The target was a bacterial N-hydroxyarylamine O-acetyltransferase, with this sequence: MHSDNFDLSLYFRRIGYSGPAAANTATLHALMRHQLFAIPFENLDVQAGKIVSMAPDDIADKLLQQRRGGYCYELNGLFTMALQTLGITYRFVAARPMFYPARRPKTHMAVIAEVDGRQWLCDLGVW

The starting design was a 90-residue minibinder: MKVIEIELEVYEDEIVDIPASPAAALMSLLSEEDRREFLELFEEKAAEGRLDPDERDDSEVIILFRALLQQFAARRGIIGMYPIKRKKRQ

A model of the two together, with the target as the first chain:
């Protein structure tokens, strides 16, 4: 995901990360850890019936410039802007938290990243 | 900071089903006091979103629970990492 409102240095400052900008396992783990710590999950827009924007520029503005929290699509979208800038291979996948049986099953968007020959499920919003 | 790895089996061709084991692992690593604090937070946030926290088979309730738990655990220094193992459907 790419946005003109996304800046890697701004993202690092937003999440409190001061390590290297590297495409490896240690960096992937550290970015997840720092983003989870720094940017809260918020579902208030969704519960108020608002349409949550999927536009990269809107996501980056909300989470980086306005320093708000976000819903799972926004958190994962921002994370993939960082992956894109670092040159880490990733793809979006439809994911479903399993419980049994589901009364109102829904899927959400998650991320699979690839570094150092391993694939990682990266979901900054839902487990 | 404690990093736990929980390997997930993923079918390549469709929706990724995320089992309960990541959430169960995070809960098991929290202290009893932290688990109580987390559950109070979850109930507070569910009420703010007009969700019934007892409807644990509702996808929006599950989303809220798991998202809050992951962030709560991270703030207590516990991070889950989820390597995947791809599996073909037969």
């Amino acid at each position: 995901m790419h946005s003109d409102n996304f800046d890697l240095s701004l993202y690092f400052r937003r999440i409190g990360y001061s390590g290297p900008a590297a495409a490896n396992t240690a960096t992937l783990h550290a970015l997840m850890r720092h983003q989870l710590f720094a940017i809260p999950f918020e579902n208030l827009d969704v519960q108020a019936g608002k349409i949550v924007s999927m536009a990269p520029d809107d996501i980056a503005d909300k989470l980086l410039q306005q320093r708000r929290g976000g819903y799972c699509y926004e958190l994962n979208g921002l994370f993939t802007m960082a992956l894109q800038t670092l040159g880490i291979t990733y793809r979006f996948v439809a994911a479903r938290p399993m419980f049994y049986p589901a009364r109102r099953p829904k899927t959400h968007m998650a991320v699979i990243a690839e570094v150092d020959g391993r694939q990682w499920l990266c979901d900054l919003g839902v487990w | 900071m404690k990093v736990i790895e929980i390997e997930l089996e993923v079918y390549e061709d469709e929706i990724v089903d995320i089992p309960a084991s990541p959430a169960a692992a995070l809960m098991s690593l929290l202290s009893e006091e932290d688990r109580r604090e987390f559950l109070e937070l979850f109930e507070e946030k569910a009420a703010e979103g007009r969700l019934d926290p007892d409807e644990r088979d509702d996808s929006e309730v599950i989303i809220l629970f798991r998202a809050l738990l992951q962030q709560f655990a991270a703030r207590r220094g516990i991070i889950g990492m989820y390597p995947i193992k791809r599996k073909k459907r037969q």

The site included a target helix carrying R33, L36 and F37, strands around A95 and L121, and loops bearing F41, F99, K106 and W127. The binder laid its strands 2 and 3 along the target strands and its helix 3 across the loops. All structures and effects described here were computed, and none was measured by experiment.

## Candidate 1

D17E in strand 2 with A20E in helix 1 drew a predicted call of far worse. Binder D17 had formed a salt bridge with target R96, while binder A20 grazed target M98. Glutamate preserved the charge at 17 but lengthened its reach. No reliable pose emerged, leaving the cause open.

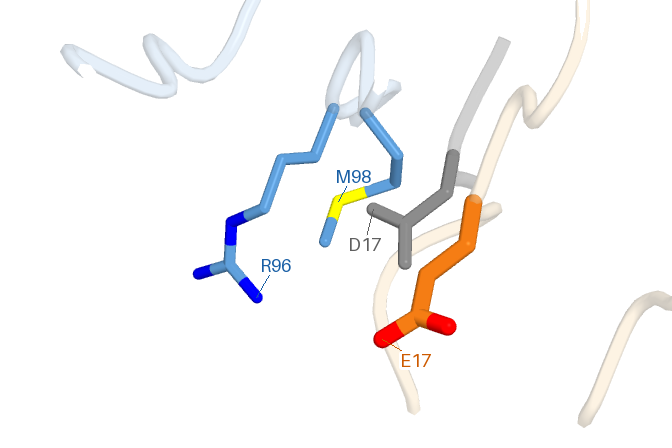
D17E near target R96 and M98, with the old side chain gray, the new one orange and target residues blue. Throughout, dashed lines are the polar contacts of just the one model drawn; the text counts only contacts that most of the models share.

## Candidate 2

With D17R and the helix 3 mutation Q70M, predicted recognition of the target was far poorer than in the running best, with no dependable pose. Arginine would put a positive charge beside target R96. Methionine could not replace the hydrogen bonds from binder Q70 to target W127 and the D123 backbone.

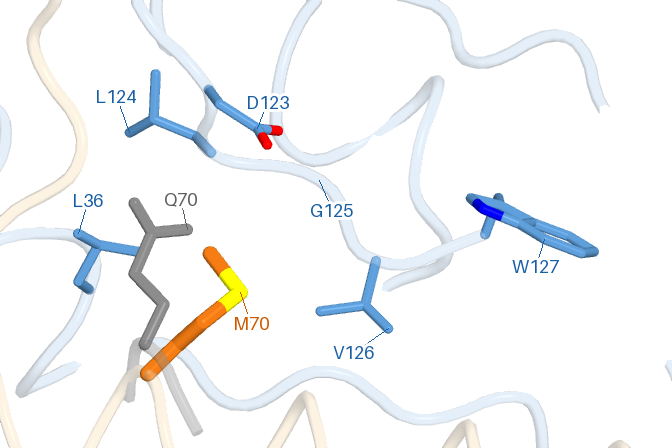
Q70M with target L36, D123 and W127.

## Candidate 3

With Q71R in helix 3 and P83R in strand 3, the modelled grip loosened. Binder Q71 had hydrogen-bonded to the backbone of target I39 and F41; arginine reached target L36 and F37 instead and no longer lay against F41. Binder R83 kept proline's contacts with target R118 and W120 but brought like charges together. Either mutation could have been responsible.

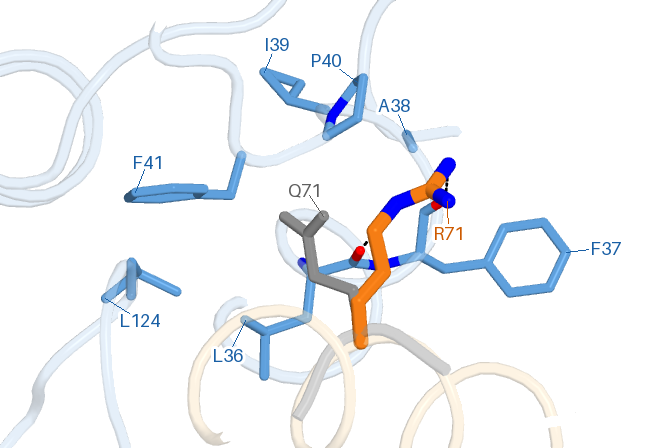
Q71R with target L36, F37, I39 and F41.

## Candidate 4

Swapping in I62K and I63N, both in helix 3, left a much weaker predicted binder that could not be placed reliably. Binder I62 had rested on target P97 and F99, and binder I63 on target F41 and V126. Polar side chains probably suited these greasy surfaces poorly.

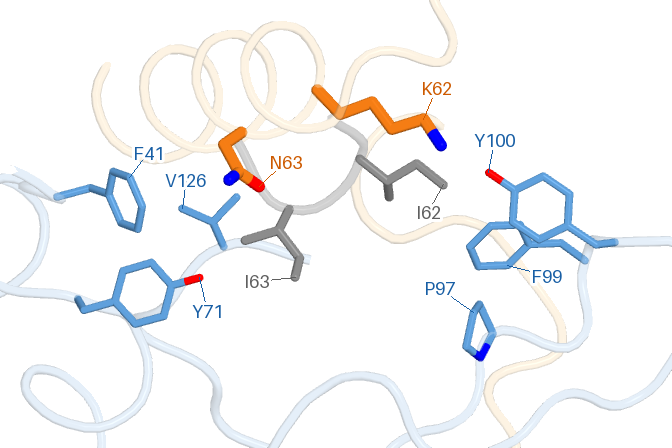
I62K and I63N with target F41, P97, F99 and V126.

## Candidate 5

For Q71Y with A74M, both in helix 3, the computed call was far worse, and the pose was uncertain. Tyrosine removed the amide that had bonded to the target backbone, while methionine added bulk where binder A74 met target L36. Crowding was a possible cause.

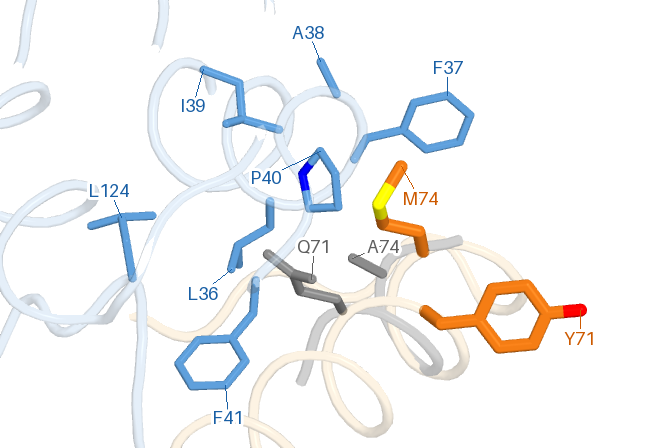
Q71Y and A74M, laid onto the earlier pose, with target L36, I39 and F41.

## Candidate 6

In the variant with P22Y in helix 1 and E60G in helix 3, predicted recognition was poorer. Tyrosine still touched target W127, as proline had. Glycine gave up binder E60's hydrogen bond to target Y71 and salt bridge with target K106, and neighbouring binder S59 also lost contacts. These polar losses seemed the likelier cause.

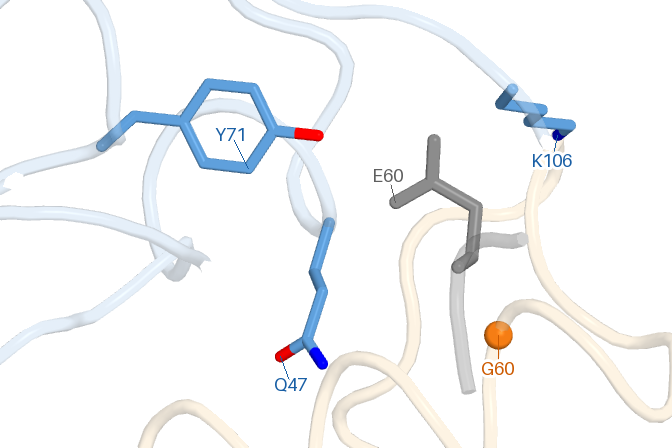
E60G with target Y71 and K106.

## Candidate 7

With I63R and R75E in helix 3, the predicted grip loosened sharply, and no trustworthy pose remained. Arginine put a charge where isoleucine had met target F41 and V126, and glutamate reversed the charge of a side chain lying on target F37. Their effects could not be separated.

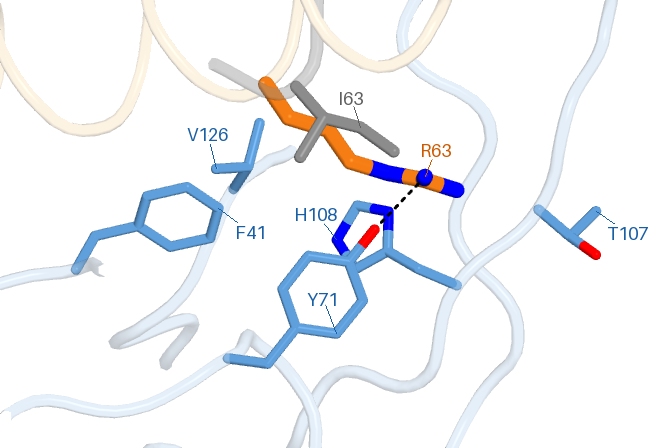
I63R with target F41 and V126.

## Candidate 8

Swapping in Y82T and P83V in strand 3 gave a stronger predicted binder. Threonine kept the backbone hydrogen bond with target L121, added packing against it, and hydrogen-bonded to target W127, which tyrosine had only leaned on. Valine retained the contacts with target R118 and W120. Both new residues are β-branched and favor strands, which may have helped. This pair became the running best.

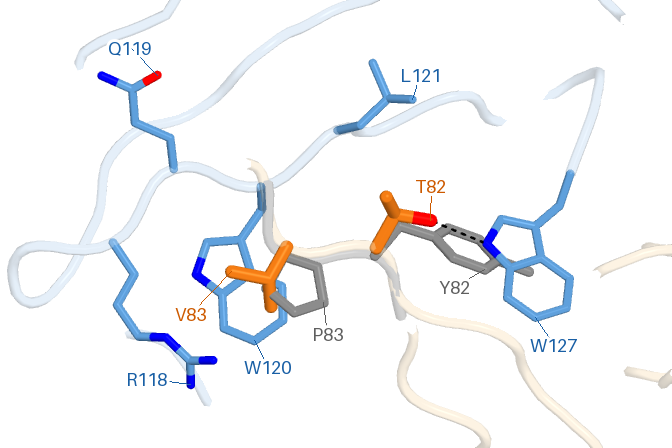
Y82T and P83V with target R118, W120, L121 and W127.

## Candidate 9

V16R in strand 2 with the loop mutation D57E received a predicted call of far worse, without a credible pose. Binder V16 had paired with the backbone of target A94 and R96 while touching target V93 and A95, an unpromising place for a long, charged side chain. Glutamate might also have disturbed binder D57's salt bridge with target R103.

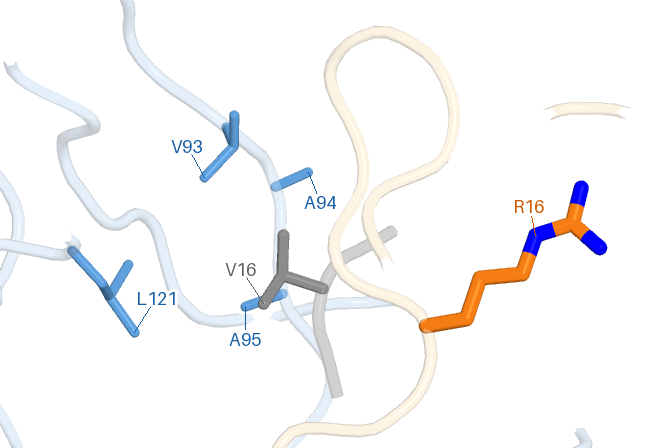
V16R with target V93, A94 and A95.

## Candidate 10

With P22L in helix 1 and S59G in helix 3, predicted recognition improved. Leucine maintained the contact with target W127. Glycine traded serine's contacts with target K106 for a backbone hydrogen bond to target R104, and binder A20 and I62 gained packing on target F99 and P97, respectively. The binder may have settled closer to this loop. Both mutations were carried forward.

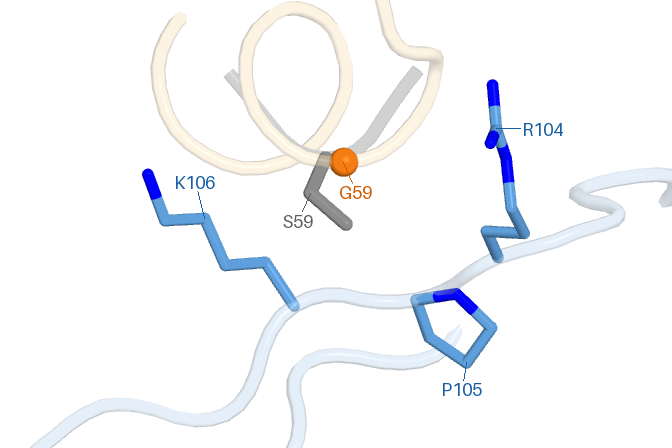
S59G with target R104, P105 and K106.

## Candidate 11

With A20P in helix 1 and V83R in strand 3, the modelled grip tightened, and the pair joined the running best. Proline extended alanine's contacts with target M98 and F99 to Y100, plausibly a better nonpolar fit. Arginine kept valine's contacts, although it sat near the like charge of target R118, and binder E5 lost its salt bridge to that residue. Arginine at 83 was thus tolerable here, pointing suspicion in candidate 3 toward Q71R.

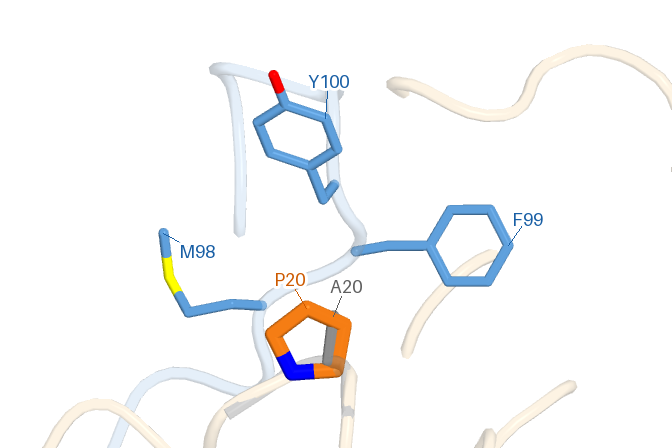
A20P with target M98, F99 and Y100.

## Candidate 12

Swapping in A67M in helix 3 and I79L in strand 3 left a weaker predicted binder. Methionine reached beyond target F41 to C72 and G125, and leucine added target H29 to its contact with R33. However, binder E60 lost its bond to target Y71, and binder I63 left target F41. The added bulk may have displaced its neighbours.

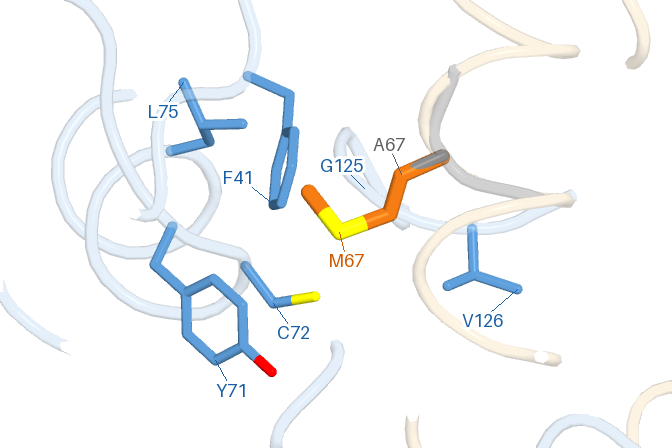
A67M with target F41, C72 and G125.

## Candidate 13

For I63M in helix 3 with I84V in strand 3, the computed call was no real difference, so neither was kept. Methionine held on to target F41 and K106 and also reached C72, P97 and H108. Valine preserved all of isoleucine's partners, including target I112 and L121. Both positions apparently accepted another nonpolar residue, but the extra contacts brought no net gain.

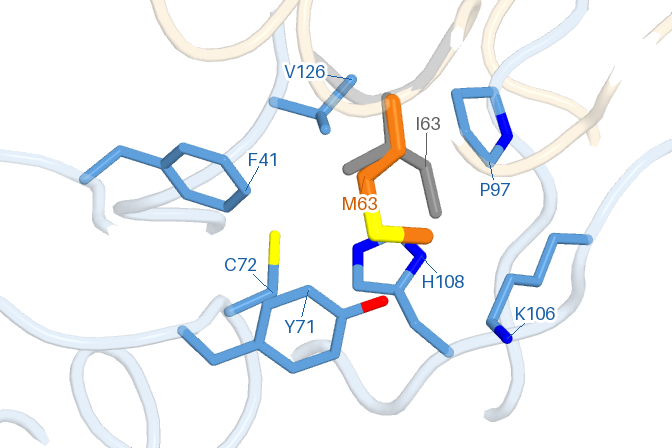
I63M with target F41, C72, P97, K106 and H108.

## Candidate 14

In the variant with R66F and A74L in helix 3, predicted recognition was far poorer. Binder R66 had hydrogen-bonded to the backbone of target M98 and W127, whereas phenylalanine only lay against target P97 and F99. Leucine pressed into target M32, R33 and L36, where alanine had made little contact. The pose shifted, perhaps from lost anchoring, crowding or both.

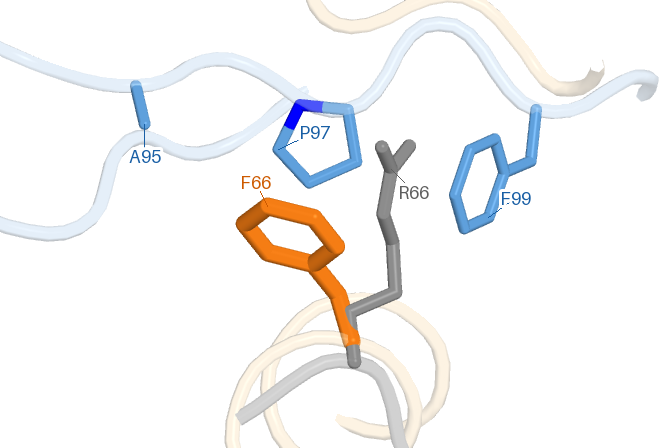
R66F, with the old binder laid onto the new pose, near target P97 and F99.

## Candidate 15

With A67M in helix 3 and T82F in strand 3, the predicted grip loosened greatly. Methionine again added contact with target G125. Phenylalanine kept the backbone pairing with target L121 but could not supply threonine's hydrogen bond to target W127. Binder I4 also left that tryptophan, and binder P20 left target M98, suggesting a wider disturbance.

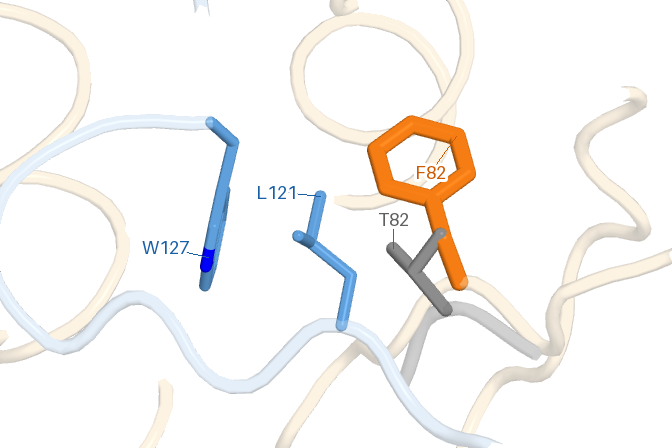
T82F with target L121 and W127.

## Candidate 16

Swapping in E60D in helix 3 and I79L in strand 3 gave a weaker predicted binder. Aspartate kept the salt bridge with target K106 but lost the hydrogen bond to target Y71, probably because it was too short. Leucine touched target R33 as isoleucine had, though a cost from it could not be excluded.

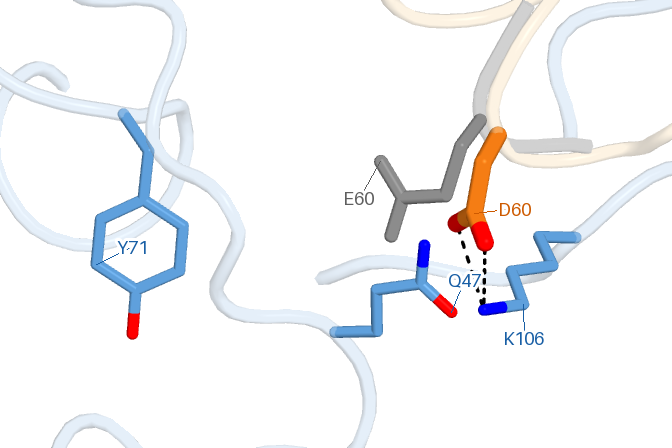
E60D with target Y71 and K106.

## Candidate 17

A67R in helix 3 with R86M in strand 3 drew a predicted call of far worse. Methionine removed a like charge near target R91 but made little contact. Arginine lay on target F41, as alanine had, while binder E60 lost its bond to target Y71. As with A67M, the position seemed short of room.

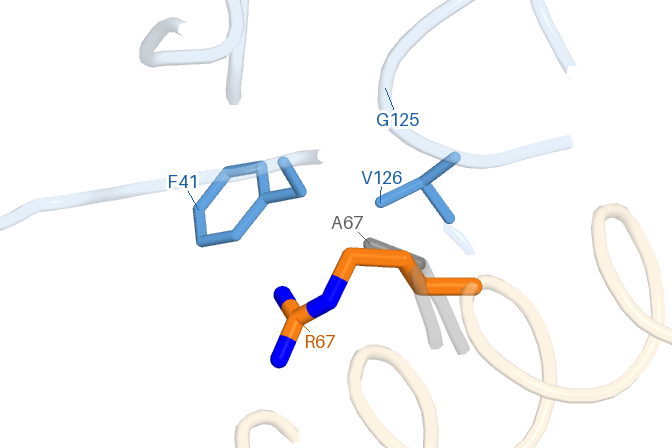
A67R with target F41, G125 and V126.

## Candidate 18

With G59S in helix 3 and T82Y in strand 3, both returns to starting residues, predicted recognition was far poorer. Serine rested on target K106, which glycine had only brushed. Tyrosine, like phenylalanine, replaced the hydrogen bond to target W127 with packing, and binder I4 and P20 again lost contacts. The parallel suggested that a ring fitted poorly at 82.

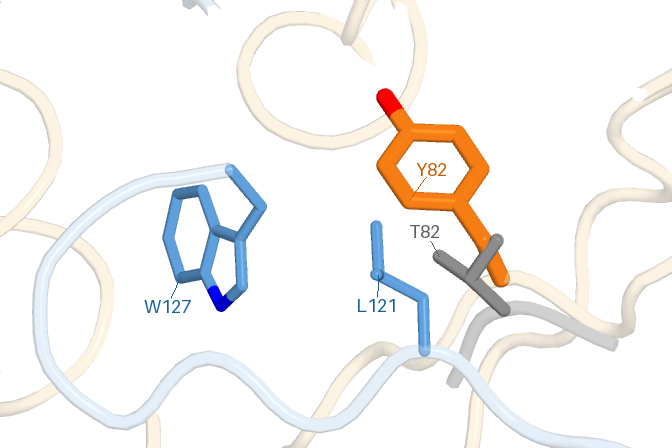
T82Y with target L121 and W127.

## Candidate 19

With L22Y in helix 1 and the loop mutation L51Y, the modelled grip was essentially unchanged, and the running best stood. Tyrosine at 22 met target W127 as leucine had, and position 51 remained at the fringe of target N43 and Q47. This tolerance supported E60G as the likelier problem in candidate 6.

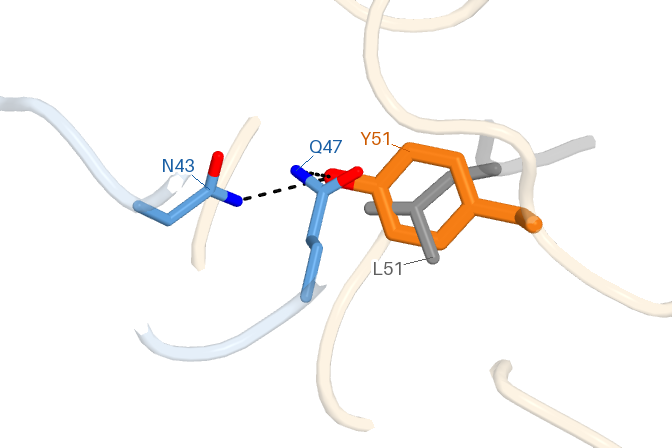
L51Y with target N43 and Q47.

## What the predictions favor

The best design overall was candidate 11, which carried A20P, P22L, S59G, Y82T and P83R. It had a confidently modelled interface and was predicted to bind far better than the start.

Its sequence was: MKVIEIELEVYEDEIVDIPPSLAAALMSLLSEEDRREFLELFEEKAAEGRLDPDERDDGEVIILFRALLQQFAARRGIIGMTRIKRKKRQ

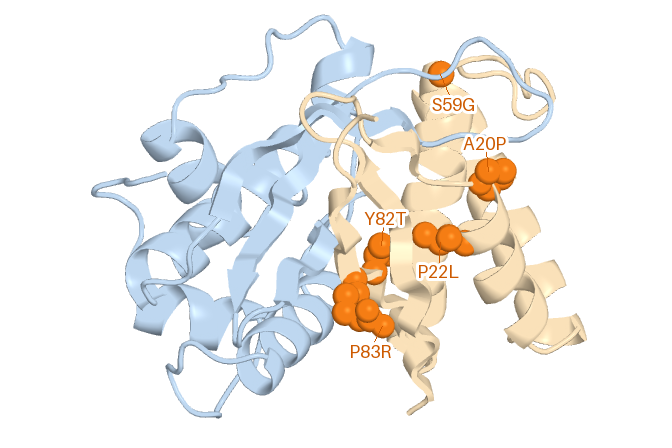
The final complex, with the target pale blue, the binder pale orange and side chains that differ from the start as orange spheres.

Because mutations came in pairs, preferences at single positions remained inferences. The predictions favored keeping two strand pairings: binder V16 and I18 along target A94 to M98, with binder D17 facing target R96, and binder T82 and I84 along target Q119 to L121. Position 82 did best with a small hydrogen-bonding side chain beside target W127. Proline at binder 20 and glycine at 59 suited the target loop from M98 to K106, while positions 22, 51 and 83 accepted varied residues.

On binder helix 3, the predictions favored nonpolar residues at 62 and 63 against target P97, F99 and F41, and alanines at 67 and 74. They also favored binder E60, long enough to reach both target Y71 and K106, and R66, Q70 and Q71 for hydrogen bonds to the target backbone. The changes to avoid on the binder were charged or polar residues at 16, 62 and 63, bulk at 67 and 74, aromatic rings at 82, and substitutions that gave up these polar anchors.